Biochemist: Which surface of the phage regulatory protein CII from Sphingomonas does this 74-residue minibinder cover? Here are the sequences.

Target: MKPERLALKRAFADTIKGVGGLEAAAEFCRVGKSVLGDAQNPNCPDRWPPLDVIADLEPLARDRDGWPHVTRALCREMGGSFVPHPAGVAAGGDLMLRAGELVKEASDVVTSLARALADKKFDTKERREVRAEINQLVELAVGMAALVDASGEQN

Starting binder: MEEYLDELRKKYRKLVKKYGKEEGIDKFLKYFLKELGYDDEDADFEDLNEFGLSPDSFMELAEEFEEYDKKNGQ

Folding the sequences together gives this model.
């Protein structure tokens, strides 16, 4: 089993725990406790959850750290990152206000990067801080794209 | 027996034996993340979230390895 596949198994185990364990998870999908148990077990390398079971269970584990577990693991395997839509992307959002927020966050990214590089040390703490600003920028952009799409569909 | 899983158990065992449980687990975390392509000497448990994992999931893996060693390493 490759390291990525072990991580994927552990991500599914996190989903199961976030739902409340094997018995609880079996109540919310079409497969039973035994199938779920094998699917999360790294000693069963040929047993995996069906895709629809993942879709059923992952939303129910929302409060667990690292959520959405399997989704994030798959995104990383594809060389990408999962980016949730911001809360409150409801109809009626102000696109120009969102555009202003985007510009401000882009400035914060540049400022944080300039400060981090000014001392000619780009340590791990500074890299994490810069990355956090970048993540905020990406989330704002994704939320704005959703508003643009929703505005077009209403027409 | 899953060969990669067995190699991870051996690595965990070596690190805990050499550094003690607390520091050994931290070094094992860094090793595991490096295997996933996240090579950062200051990596911590929060970085597991990038891979969809909770810190609790990693601690449970370590506990599973210790239980396996008790059953098979006597």

Structural biologist: It covers the target's first helix and nearby loops, the stretch from Arg64 to Arg76, and a patch around Arg128. All structures and outcomes here are computed, not measured. Each candidate is compared with the parent, the best design so far.

Biochemist: Take phenylalanine in place of the binder's Leu36, which lies against target Pro3, Glu4 and Ala7, and methionine in place of Asn49, which touches Gly66. Would predicted binding be worse or better?

Structural biologist: Neither, so the parent stays. Phe36 lets go of Glu4 and Met49 adds Asp65, perhaps an even trade.

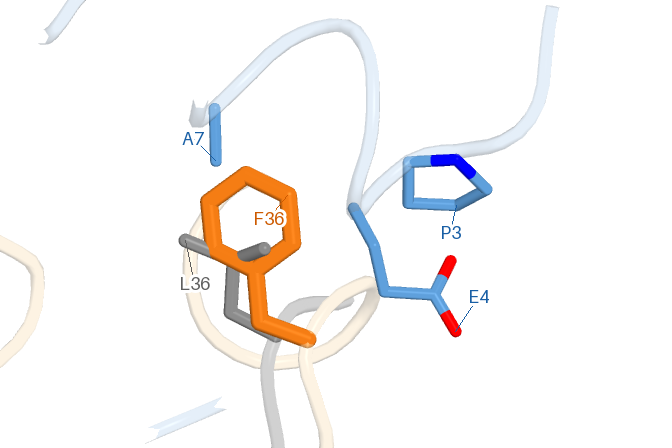
Phenylalanine in place of Leu36 beside Pro3, Glu4 and Ala7, with the old side chain gray, the new orange and target residues blue. Here and below, any dashes link polar atoms that lie close in one sampled model; a bond that most other predictions lack is treated as absent in the text.

Biochemist: Binder Tyr4 covers target Met1, Lys2 and Pro3, and Glu64 pairs with Arg10. Do leucine in place of Tyr4 and aspartate in place of Glu64 sacrifice predicted strength?

Structural biologist: Yes. Leu4 trades Met1 and Lys2 for Leu6, and the shorter Asp64 loses the salt bridge. Either could be responsible.

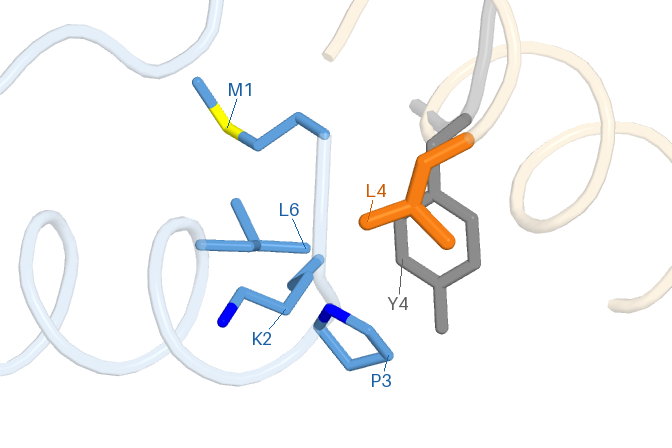
Leucine in place of Tyr4, with target Met1, Lys2, Pro3 and Leu6.

Biochemist: Any benefit from asparagine in place of Asp44, a loop residue salt-bridged to target Arg128?

Structural biologist: No predicted benefit, no harm, and the parent stands. Asn44 only grazes Arg128, so that bridge seems dispensable, perhaps because binder Asp47 also pairs with this arginine.

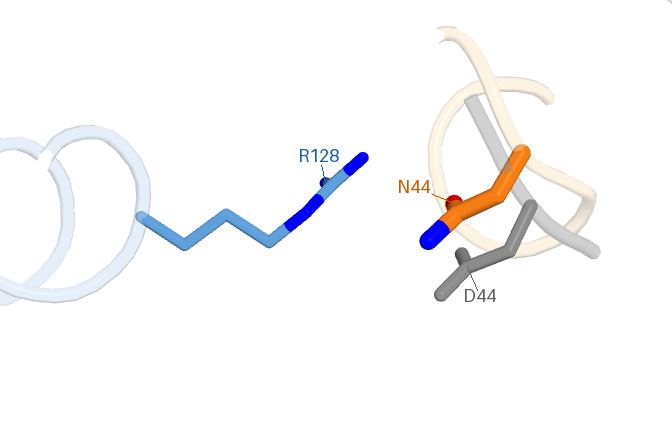
Asparagine in place of Asp44, with target Arg128.

Biochemist: Gly52's backbone hydrogen-bonds to target His69. Estimate whether serine in its place improves, impairs or maintains binding.

Structural biologist: It likely impairs it, and no reliable pose emerges. This loop may need glycine's small size or backbone freedom.

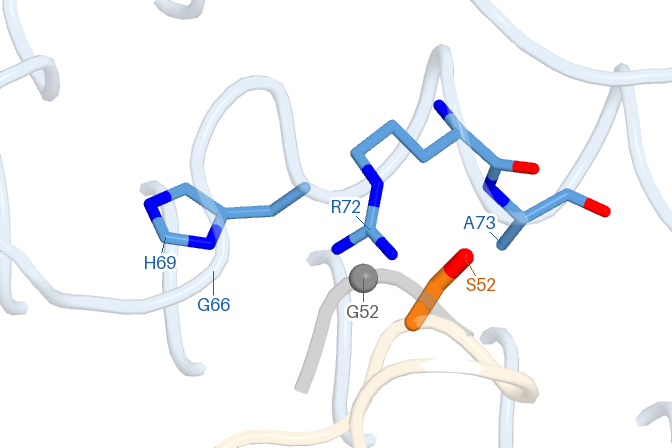
Serine in place of Gly52, with target Gly66, His69, Arg72 and Ala73.

Biochemist: Would isoleucine in place of neighboring Leu53, which rests on target Arg10 and Ala11, make modelled binding worse or better?

Structural biologist: Better, and this becomes the parent. Ile53 sits on Ala7 and Arg10, where its branch near the backbone may fit more snugly. Binder Asp56 also gains a salt bridge to target Arg64, while binder Glu64 loses its bridge to Arg10.

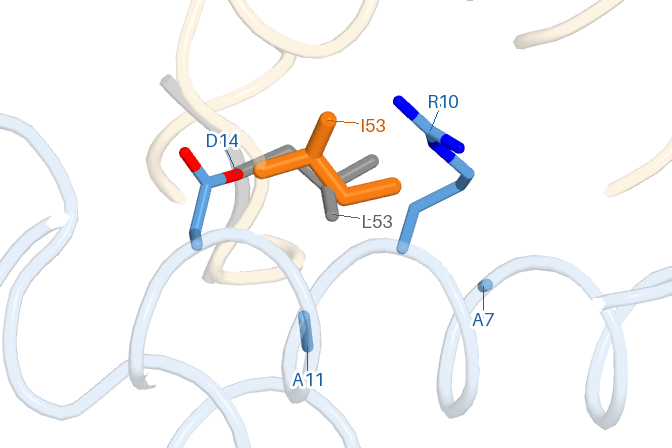
Isoleucine in place of Leu53, with target Ala7, Arg10, Ala11 and Asp14.

Biochemist: Binder Glu2 contacts target Met1, Asn43 and Pro45, and Phe51 leans on Arg76. Do alanine in place of Glu2 and methionine in place of Phe51 cost strength?

Structural biologist: Yes, the predicted loss is large. Ala2 loses its hydrogen bonds and just brushes Pro45. Met51 keeps Arg76 and adds a backbone bond to Ala73, but lacks a flat ring. The blame can't be divided.

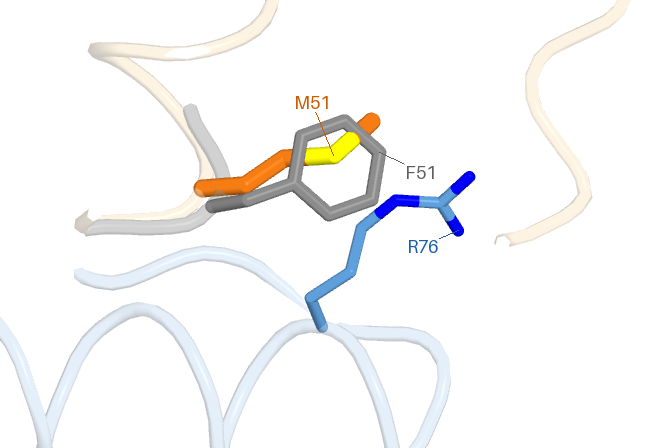
Methionine in place of Phe51, with target Arg76.

Biochemist: Any gain from aspartate in place of Glu60, which pairs with target Lys17 from the binder's fourth helix?

Structural biologist: No gain or harm is predicted, so the parent remains. Asp60 keeps the salt bridge, suggesting that either acid can reach.

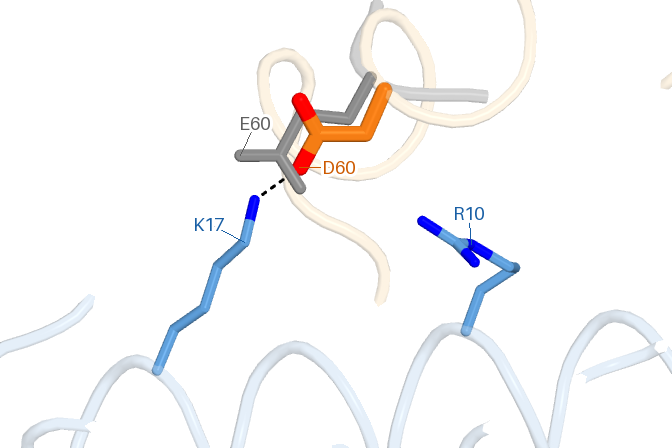
Aspartate in place of Glu60, with target Arg10 and Lys17.

Biochemist: What is your estimate for aspartate in place of Glu64 alone, now that the glutamate only skims target Arg10?

Structural biologist: It likely impairs binding. Asp64 has no lasting target contact, and binder Glu2 loses Met1 and Asn43. The local contacts explain little, though aspartate's lower helix propensity could matter.

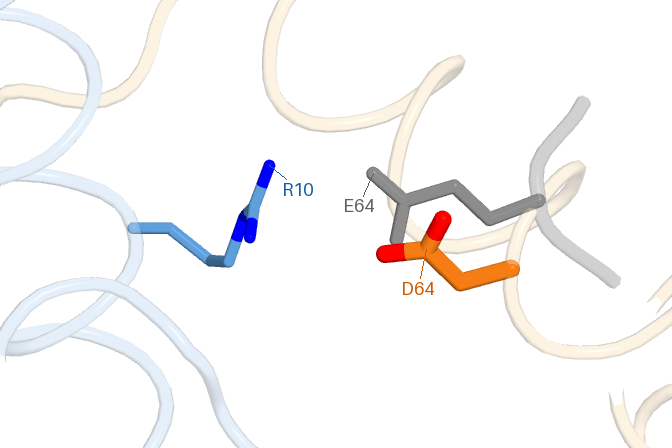
Aspartate in place of Glu64, with target Arg10.

Biochemist: Consider serine in place of Glu2, histidine in place of both Asn49 and Ile53, and leucine in place of Phe51. The originals touch the target's Met1 region, Asp65 and Gly66, Ala7 and Arg10, and Arg76, respectively. Worse or better?

Structural biologist: Worse, by prediction. His49 hydrogen-bonds to Asp65 and His53 to Ala7's backbone, but Ser2 retains only Asn43 and Leu51 sits loosely. Those losses may outweigh the new bonds.

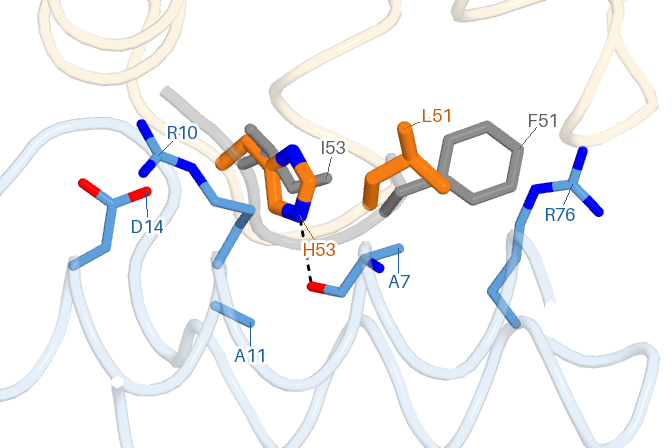
Histidine in place of Ile53 and leucine in place of Phe51, with target Ala7, Arg10, Ala11, Asp14 and Arg76.

Biochemist: Ser57 hydrogen-bonds to target Arg10 and Asp14, and Leu61 grazes Arg10. Is strength sacrificed with threonine in place of Ser57 and methionine in place of Leu61, plus the earlier asparagine at 44 and aspartate at 60?

Structural biologist: No, predicted strength improves, and all four carry forward. Thr57 nestles against Arg10 and Asp14 and hydrogen-bonds to Asp14 and Lys17, while Met61 settles on Arg10. As before, Asn44 loosens from Arg128 and Asp60 holds Lys17. Those two were neutral alone, which hints at Thr57 or Met61 without isolating either.

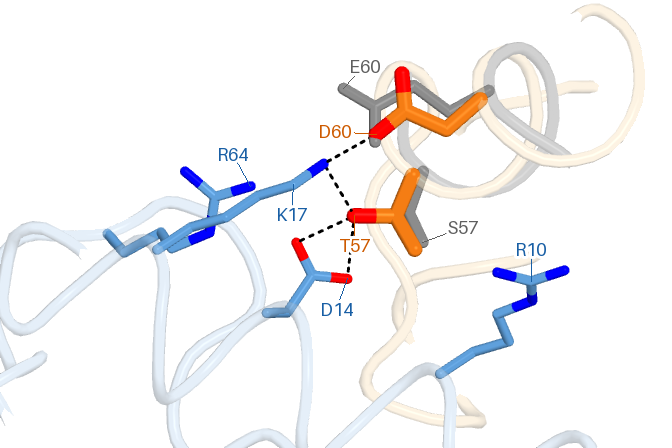
Threonine in place of Ser57 and aspartate in place of Glu60, with target Arg10, Asp14, Lys17 and Arg64.

Biochemist: Any benefit from leucine in place of Phe28 and valine in place of Ala62? Neither original steadily touches the target.

Structural biologist: Yes, a predicted benefit, giving a new parent. The replacements make no steady contact either, but binder Phe32 now meets target Leu6 and Ala7, while Met61 leaves Arg10. Repacking within the binder may explain the gain.

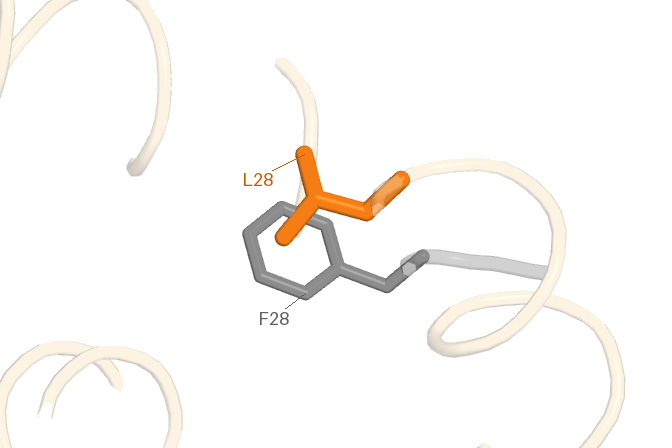
Leucine in place of Phe28, with no target residue near enough to draw.

Biochemist: Estimate the effect of valine in place of Tyr4, aspartate in place of Tyr38, glutamine in place of Glu50 and tyrosine in place of Gly52. Currently Tyr4 covers target Pro3 and Leu6, Tyr38 brushes Arg76, Glu50 holds Arg76 and Ser81, and Gly52 bonds to His69.

Structural biologist: They likely impair binding severely, and the model cannot place the binder with confidence. Given serine's result, crowding at position 52 is plausible, but any of the four could contribute.

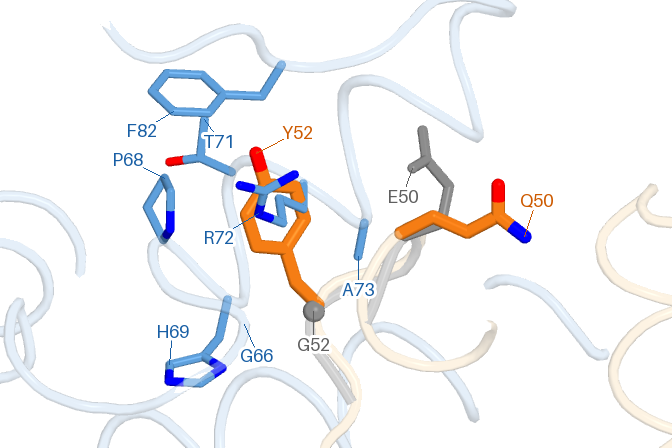
Tyrosine in place of Gly52 and glutamine in place of Glu50, overlaid on the parent's pose near target His69, Arg72 and Ala73.

Biochemist: Would glutamine in place of the binder's Met1, which grazes target Asn43, and tryptophan in place of Glu50, the partner of Arg76 and Ser81, be worse or better?

Structural biologist: Worse in the model. Gln1 has no steady contact, and binder Glu2 loses its hydrogen bonds. Trp50 lies against Arg131, giving up the Arg76 salt bridge and Ser81 bond, a plausible cost though not an isolated one.

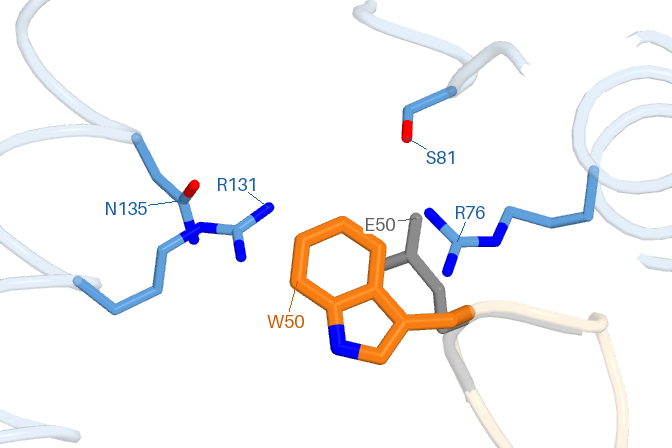
Tryptophan in place of Glu50, with target Arg76, Ser81, Arg131 and Asn135.

Biochemist: Does isoleucine in place of Phe51, the third helix's ring against target Arg76, sacrifice strength?

Structural biologist: Yes, predicted strength falls. Ile51 still touches Arg76, but binder Glu50 loses Ser81. Phenylalanine's shape probably suits this spot better.

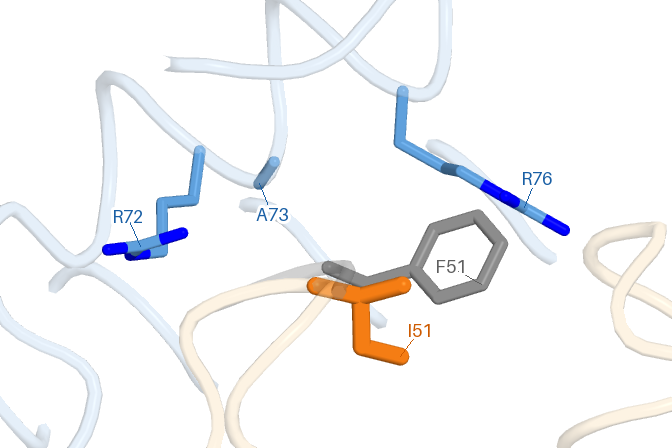
Isoleucine in place of Phe51, with target Arg72, Ala73 and Arg76.

Biochemist: Any benefit from glutamate in place of Asp42, which hydrogen-bonds to target Thr124 and Arg128 and pairs with Arg127?

Structural biologist: Neither benefit nor harm is predicted, so it isn't kept. Glu42 still touches Thr124 and keeps the backbone bond to Arg128. The lost Thr124 hydrogen bond and Arg127 bridge apparently matter little.

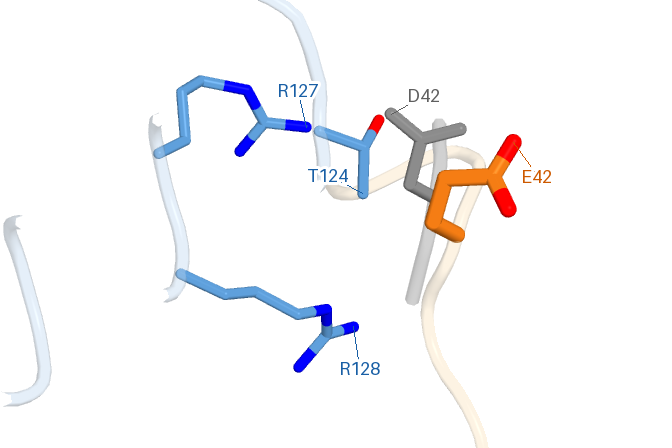
Glutamate in place of Asp42, with target Thr124, Arg127 and Arg128.

Biochemist: Estimate tyrosine in place of Ala43, lysine in place of Asn49, and tryptophan in place of both Phe51 and Thr57. Ala43 skims target Arg128, Asn49 touches Gly66, Phe51 meets Arg76, and Thr57 engages Arg10, Asp14 and Lys17.

Structural biologist: They likely impair binding greatly. Tyr43 still only skims Arg128, Lys49 pairs with Asp65, and Trp51 stays on Arg76. But Trp57 keeps only Arg10, and binder Gly52 loses His69. The added bulk may disturb the fit, though no single culprit is established.

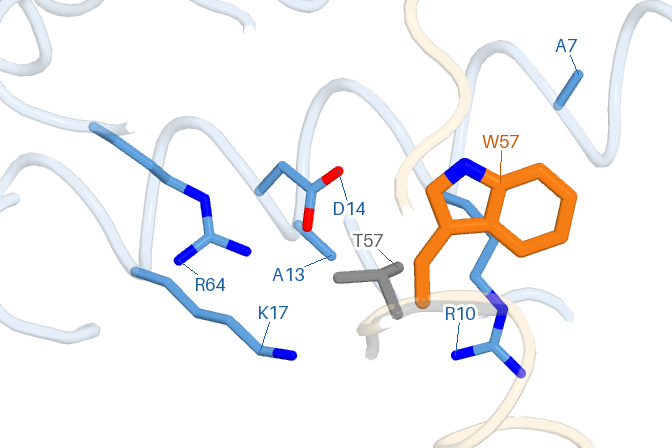
Tryptophan in place of Thr57, with target Arg10, Asp14, Lys17 and Arg64.

Biochemist: Which design is best overall?

Structural biologist: The one carrying Leu28, Asn44, Ile53, Thr57, Asp60, Met61 and Val62. It is predicted to bind far better than the start, with a confident interface.

Final binder: MEEYLDELRKKYRKLVKKYGKEEGIDKLLKYFLKELGYDDEDANFEDLNEFGISPDTFMDMVEEFEEYDKKNGQ

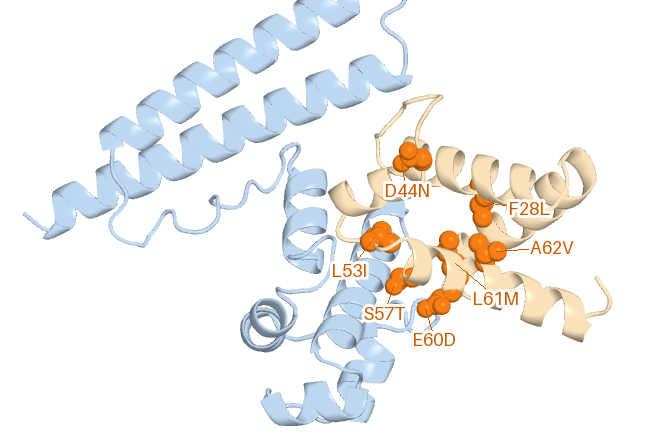
The final complex, with the target pale blue, the binder pale orange and substituted side chains as orange spheres.

Biochemist: So what does this target want from a binder?

Structural biologist: The predictions favor a close-fitting loop, with Gly52 against target His69 and Ile53 on Ala7 and Arg10, flanked by Glu50 and Phe51 on Arg76. Small hydroxyl side chains at binder positions 54 and 57 serve target Asp14, and acids at 56 and 60 meet Lys17. Binder Tyr4, Leu5, Phe32 and Leu36 cover the nonpolar start of the target's first helix, with Glu2 holding its tip.

Positions 42 and 44 look tolerant of conservative substitutions. The predictions argue against replacing Gly52 or Phe51 and against shortening Glu64. Less certainly, since these came in combinations, they disfavor trimming Glu2 or Tyr4, removing Glu50's charge and putting bulk at 57.